Q: What is the target, and where does the binder sit?

A: It is a MepB family protein from Maribacter. The site spans strands, neighbouring loops and some helix, mixing aromatic and basic side chains. Nothing here has been made or measured; all structures and outcomes are computed.

Q: The target sequence is: MDFLKTQITFLKSIQLELSNIIRNKESAAYEACSFRIDNHKIISRKSKITPKKIGQFVAIWKRNKEQITTPHTQEDNFNYFMILCEKEEKTGLFIFPKEILIQKNIISTSKKEGKRGIRIYPSWDSPTSPLALKTQEWQLHYFTLLPAKTTEKKYYQKLFTHK
The starting minibinder, 91 residues long, is: MSKLKEVLKELIKLGKDTDDEEDLFDAMAASFSDEYNKILDGSSDDELLEVLQEEFDDDSDSPNPESEPVIKTIMRRRHRRRLRRRRRRRR

Co-folded model of the target and the binder:
Amino acid sequence: MDFLKTQITFLKSIQLELSNIIRNKESAAYEACSFRIDNHKIISRKSKITPKKIGQFVAIWKRNKEQITTPHTQEDNFNYFMILCEKEEKTGLFIFPKEILIQKNIISTSKKEGKRGIRIYPSWDSPTSPLALKTQEWQLHYFTLLPAKTTEKKYYQKLFTHK
Amino acid sequence: MSKLKEVLKELIKLGKDTDDEEDLFDAMAASFSDEYNKILDGSSDDELLEVLQEEFDDDSDSPNPESEPVIKTIMRRRHRRRLRRRRRRRR
């Protein structure tokens, strides 16, 4: 029962618990699920290391009402993507607010279709291409190496308890 | 793994020779062997996205123009196959 263990431990460290877990068995390889933290709705994944590229890949698609694999949309009811990353002994969390996902076109808007999967770059990865470096730069604003520092704990405690 | 990469490489080539998703769908239906179709049907959506991202994406945040028509074409094929199974009802 390693499923969500890291996320639960982190949330307990800031006196929060997750609830209303709904798993997506079609993407079990990325531990796909959703849950709530207080009034916030979270889409949760665990990324994978793939053999030929630096960084980690994560599938973030949903199945729409027509049963087609599609990106999430700005109209979808969620507040954050939470993506667990692991490499050897290192562990970290990306917590992306919906707003940055819109800004970076990771979720669909009326103007442009989003993405069904993305590559993410934890602080321990050192990509070399200019495009990957640009991606890592903005992603790291939303990254927390675990165990979290006191300042990071205070930030997320406020974030998840404010309305 | 390597077989799915080969199939997707061929589909990307077909996409370069076609003007849109409809033409790519038709070209795939006309030219793919039973072996290629079996490989596609045996892969998951996650596997498809993994291979396309790792082998054929350029590391940008922008959609890869070569991969996106391929993704949409395969998703449309999978949708149509589901509809045929539901319509046919005889086994």
In the first round, what does the binder mutation Gln53Arg do?

A: It is predicted to impair binding. Gln53, in the binder's fourth helix, rests on target Phe57 and hydrogen-bonds to target Arg119. With arginine there is no reliable pose, perhaps because Arg119 repels the new positive charge.

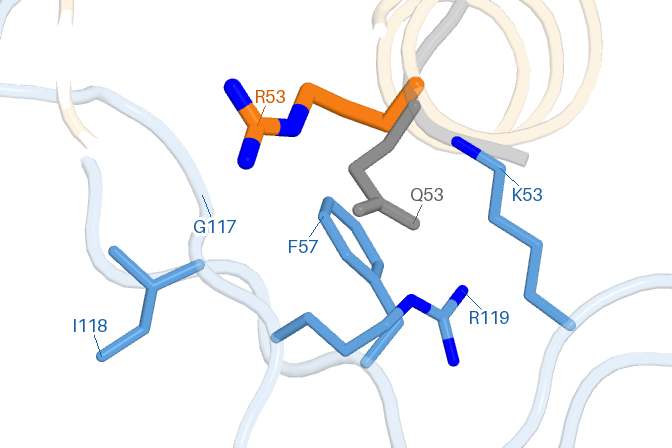
Gln53Arg near target Phe57 and Arg119, with the old side chain gray, the new one orange and target residues blue. Dashes in these pictures mark polar contacts in a single prediction; a bond that most other predictions lack is treated as absent in the text.

Q: What about Asp46Phe+Asp57Val?

A: The pair brings a large predicted loss. Asp46, in the fourth helix, hydrogen-bonds to target Ser27 and Trp61, while loop residue Asp57 makes a backbone bond to target Lys53. Both acids become hydrophobic and the placement turns uncertain; this round cannot divide the blame.

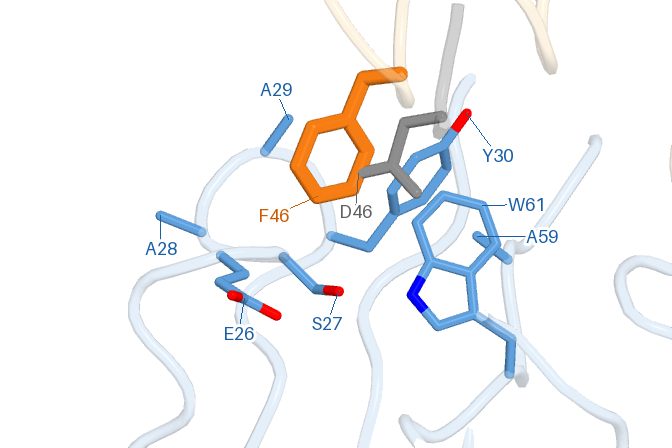
Asp46Phe beside target Ser27, Tyr30 and Trp61.

Q: How does Glu54Met fare?

A: It comes out behind in the prediction, without a dependable pose. Glu54, on the same helix, hydrogen-bonds to target Thr50 and the backbone of target Lys52 and Lys53. Methionine probably cannot replace a carboxylate in gripping that loop.

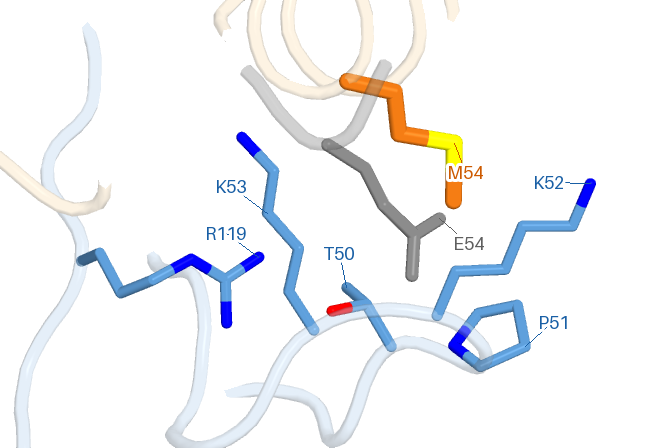
Glu54Met with the target loop from Thr50 to Lys53.

Q: And Asp57Gly?

A: Predicted binding is about unchanged. Glycine keeps the backbone bond to target Lys53, suggesting the side chain matters little here. Elsewhere, binder Asp59 gains a bond to target Tyr121, while binder Gln53 and Asp61 each lose one.

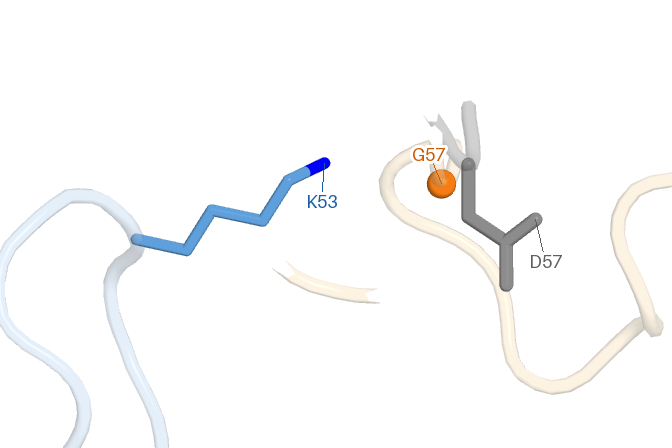
Asp57Gly next to target Lys53.

Q: What happens with Gln53Tyr?

A: It is predicted to bind more tightly and becomes the running best. Tyrosine gives up the hydrogen bond to target Arg119 but retains the backbone bond to target Lys53 and the contact with target Phe57. An aromatic ring may suit that phenylalanine better than an amide does.

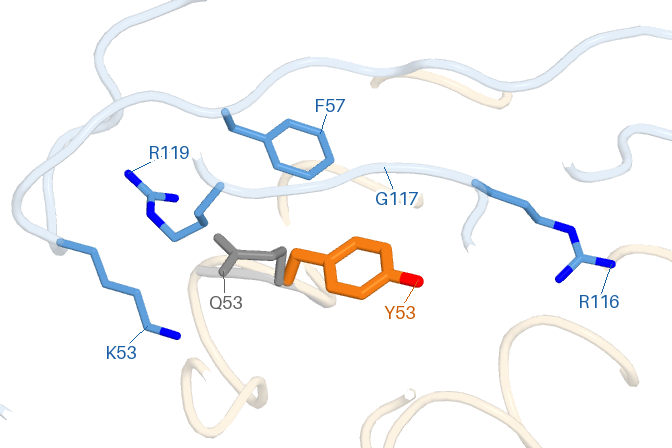
Gln53Tyr among target Lys53, Phe57 and Arg119.

Q: On that design, what does Phe56Asp do?

A: It falls far behind in the prediction, and the pose becomes doubtful. Loop residue Phe56 has no consistent target partner, so its contacts don't explain this. The ring might support the binder's own shape.

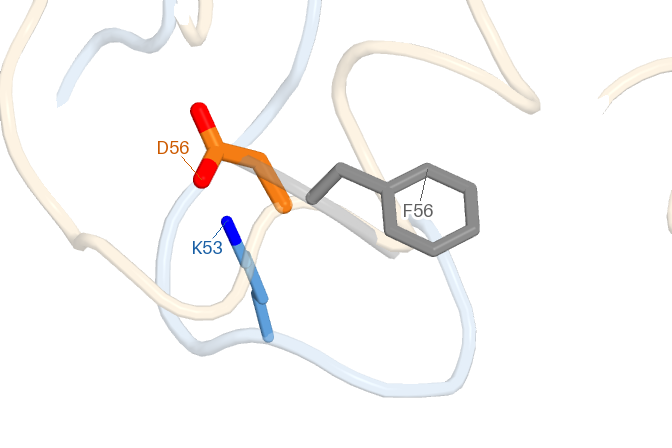
Phe56Asp near target Lys53.

Q: How about Tyr53Met+Pro63Leu?

A: The pair is far inferior by the score, with no trustworthy placement. It removes both the ring against target Phe57 and a loop proline touching target Lys115. Either change could be responsible.

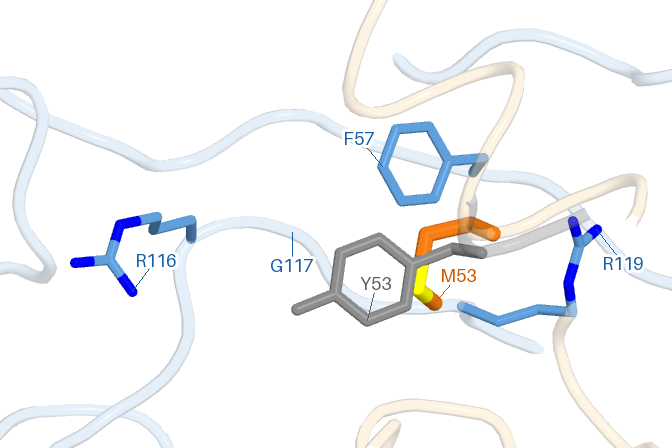
Tyr53Met with target Phe57, Arg116 and Arg119.

Q: What does Glu54Met do with Tyr53 present in the binder?

A: It is predicted to impair binding severely. Here Glu54 adds a salt bridge with target Arg119 to its loop hydrogen bonds. Neutral methionine cannot form that bridge, which may be why the complex is no longer well defined.

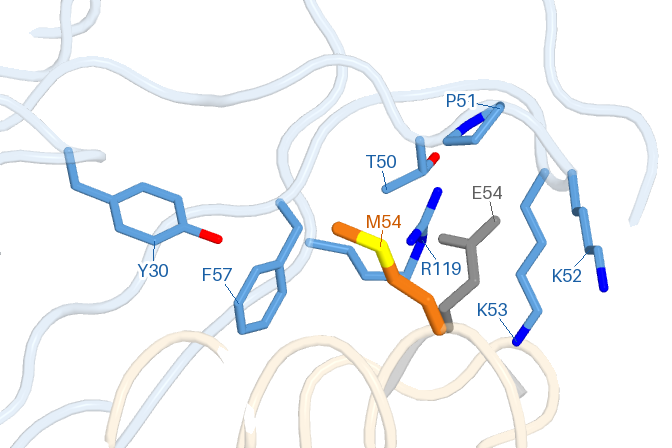
Glu54Met near target Thr50, Lys52, Lys53 and Arg119.

Q: And Asp46Phe alone?

A: A large predicted loss follows, and the pose is unresolved. Phenylalanine cannot reproduce the hydrogen bonds to target Ser27 and Trp61, and may crowd target Tyr30. Aromatic neighbours, it seems, do not always call for another ring.

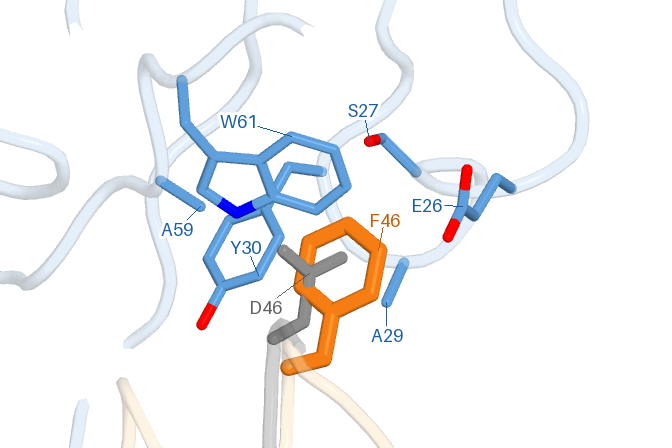
Asp46Phe among target Ser27, Tyr30 and Trp61.

Q: What does Glu55Phe change?

A: The prediction stays about level, so it is not kept. Glu55, ending the fourth helix, forms a salt bridge with target Lys52. Phenylalanine still lies against that lysine, and binder Lys5 no longer sits near its like charge, possibly offsetting the lost bridge.

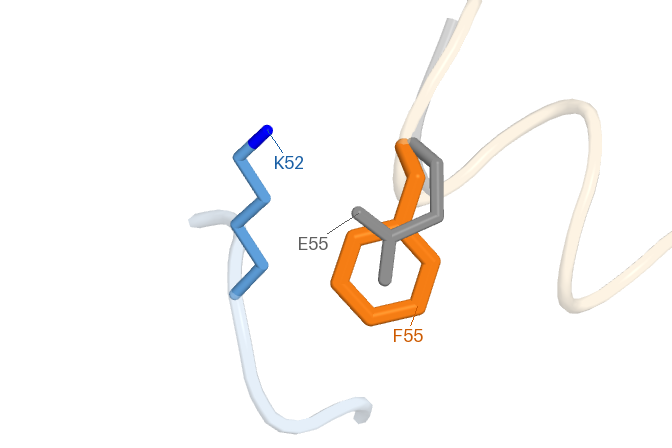
Glu55Phe beside target Lys52.

Q: How does Leu49Met+Ser60Lys do?

A: It is predicted to bind more weakly, with an uncertain pose. Helical Leu49 nestles against target Phe57, Trp61 and Arg116; loop residue Ser60 bonds through its backbone to target Lys115 and touches target Leu131. Altered packing or added positive charge could each be the cause.

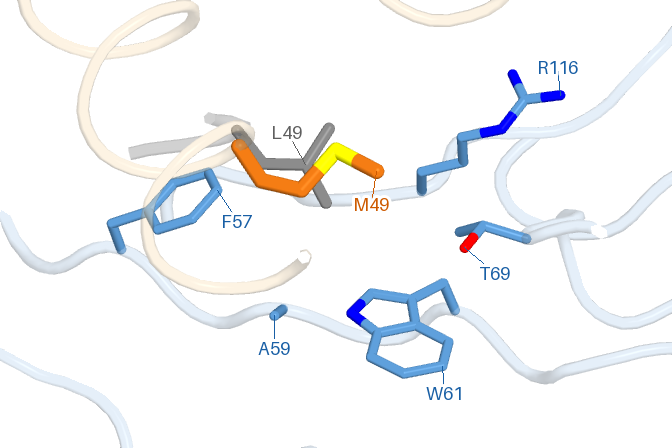
Leu49Met with target Phe57, Trp61 and Arg116.

Q: What about Glu55Asp+Lys72Pro?

A: It comes out far behind in the prediction, and no pose is convincing. Glu55 pairs with target Lys52, and Lys72, in the fifth helix, with target Glu113. Proline removes a charge and tends to break helices, but the shorter acid could also contribute.

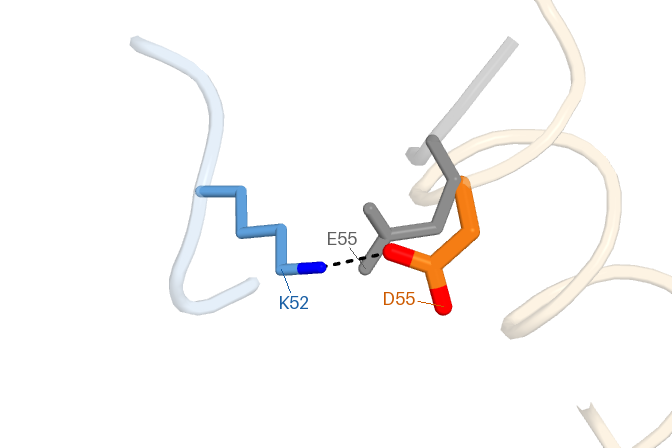
Glu55Asp next to target Lys52.

Q: And His79Gln?

A: This is a predicted gain, and it joins Tyr53 in the running best. In the fifth helix, glutamine matches histidine's hydrogen bond to the backbone of target Glu66 and its contact with target Ile68. Binder Asp45 newly leans on target Thr69 but also nears the like-charged target Glu26, so the contacts offer no clear explanation.

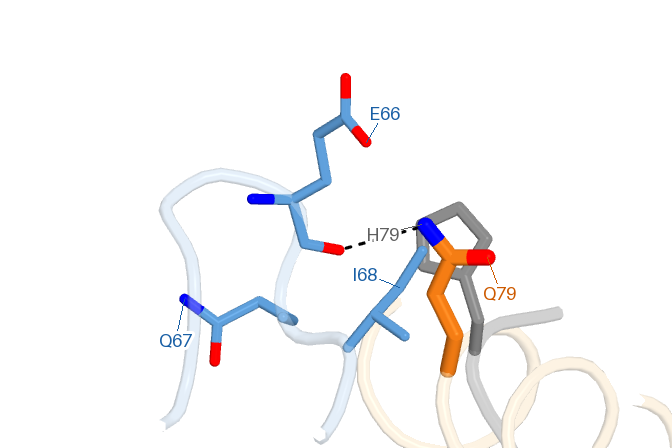
His79Gln with target Glu66, Gln67 and Ile68.

Q: How does Phe56Asp behave on this background?

A: It is inferior by the score, though a pose survives. Asp56 makes a backbone bond to target Lys53, but binder Asp57 loses its own. Binder Leu49 also parts from target Trp61, and binder Glu55 packs less against target Lys52. This suggests that Phe56 helps position its neighbours.

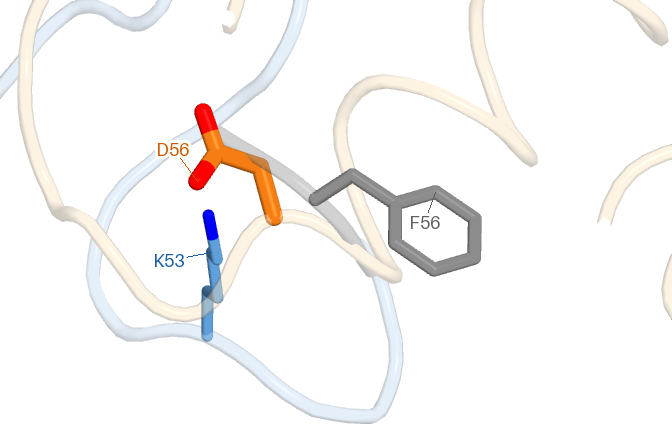
Phe56Asp beside target Lys53.

Q: What comes of Pro65Glu?

A: Predicted binding hardly moves, and the running best stands. Neither residue at this loop position holds a lasting contact with the target.

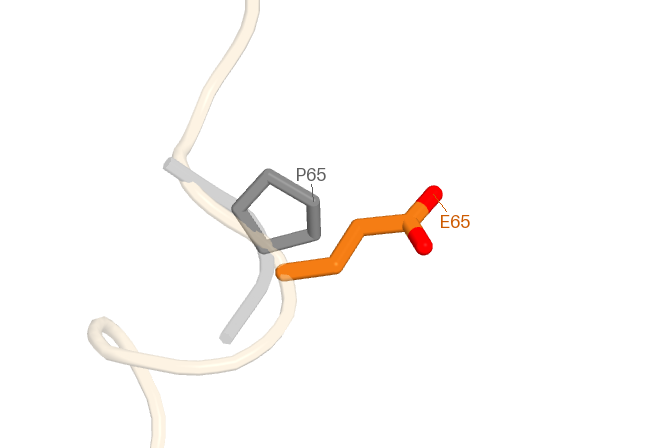
Pro65Glu, with no target residue close enough to be drawn.

Q: And Glu50Lys?

A: It is predicted to bind much more weakly, with no settled pose. Glu50, in the fourth helix, hydrogen-bonds to target Tyr30, touches target Phe57 and forms a salt bridge with target Lys48. Reversing the charge presumably turns that attraction into repulsion.

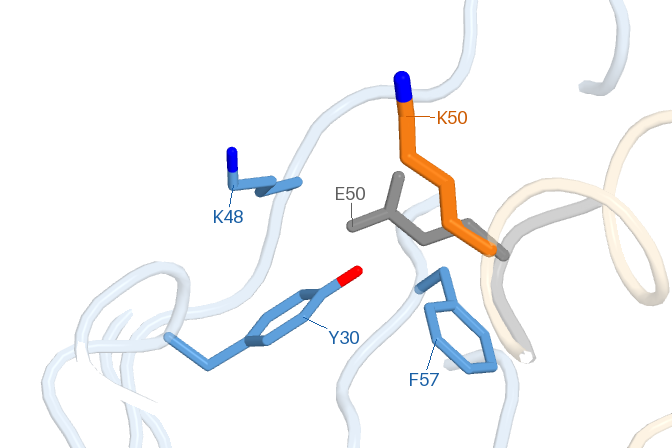
Glu50Lys facing target Tyr30, Lys48 and Phe57.

Q: What does Leu14Ala+Pro63Leu do?

A: It comes out far ahead in the prediction, and both mutations enter the running best. Position 14, in the first helix, has no stable target contact before or after. Pro63 only grazes target Lys112 and Lys115, and leucine finds no regular partner.

The interface shifts instead. Binder Tyr53, Asp59 and Ser60 gain hydrogen bonds to target Gly117, Ser129 and Tyr121, respectively, while binder Tyr53 releases target Lys53 and binder Glu54 releases target Thr50. The loop may settle more favourably, but neither mutation can be credited alone, and Pro63Leu is also part of an earlier losing pair.

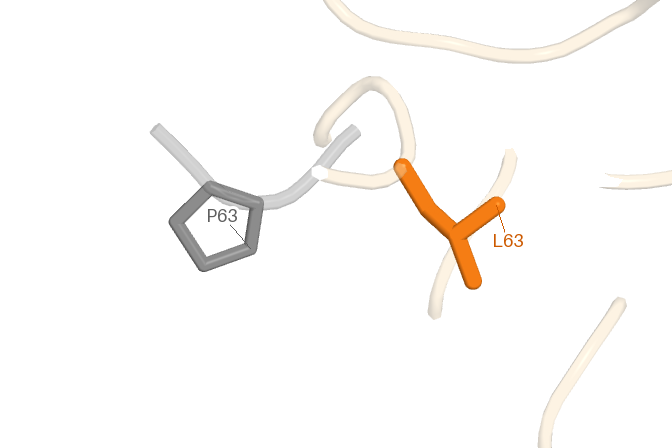
Pro63Leu, with the old binder laid onto the new pose and no target residue near enough to be drawn.

Q: How does Ser62Gly+Lys72Arg fare?

A: The predicted loss is large. Arginine preserves the salt bridge with target Glu113, but glycine drops Ser62's hydrogen bond to target Lys115. Binder Asp59 and Ser60 also lose bonds to target Ser129, Tyr121 and Leu131. A loosened loop is a plausible cause, although the mutations are not separated.

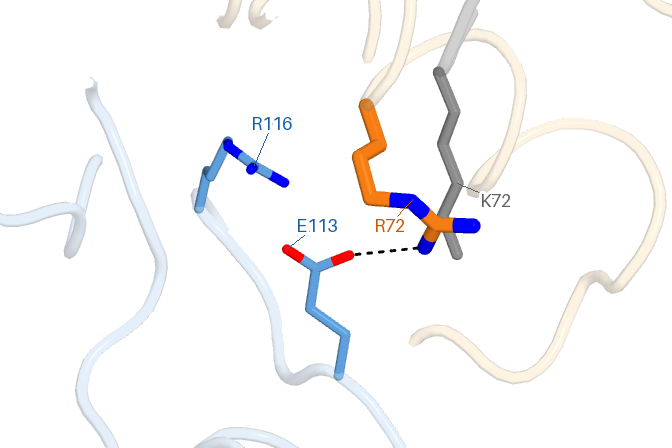
Lys72Arg near target Glu113 and Arg116.

Q: Which design is best overall?

A: The one carrying Leu14Ala+Gln53Tyr+Pro63Leu+His79Gln, far superior to the start by the score and with a confidently modelled interface.
Its sequence is: MSKLKEVLKELIKAGKDTDDEEDLFDAMAASFSDEYNKILDGSSDDELLEVLYEEFDDDSDSLNPESEPVIKTIMRRRQRRRLRRRRRRRR

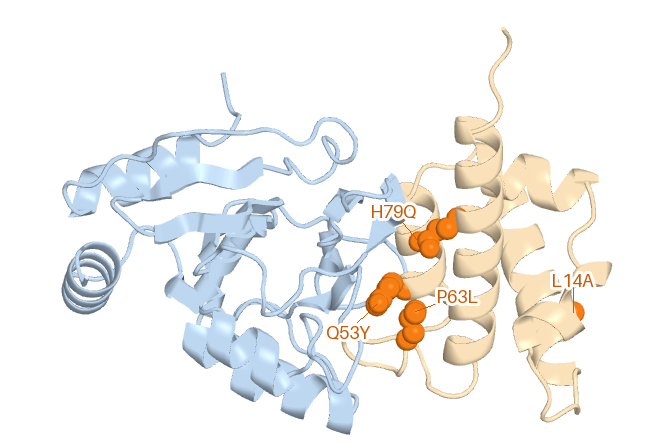
The whole final complex, with the target pale blue, the binder pale orange and side chains differing from the start as orange spheres.

Q: What does this target want from a binder?

A: The predictions favor an acidic fourth helix: Asp46 for target Ser27 and Trp61, Glu50 for target Tyr30 and Lys48, and Glu54 for the target loop around Lys52. Between these acids, they favor aromatic Tyr53 against target Phe57. Binder Leu49 packs alongside, and binder Asp45 pairs with target Arg63, though neither is probed alone.

In the best model, the binder's polar loop from Asp59 to Ser62 supplies hydrogen bonds, while its fifth helix offers Lys72 to target Glu113 and the favored Gln79 to target Ile68. Ala14 and Leu63 are supported only as a pair. Binder positions 55, 57 and 65 tolerate the single changes tried.

The predictions argue against positive charge at binder positions 50 and 53, hydrophobic replacements for Asp46 or Glu54, and exchanging Phe56 for aspartate, even though that ring makes no lasting contact with the target.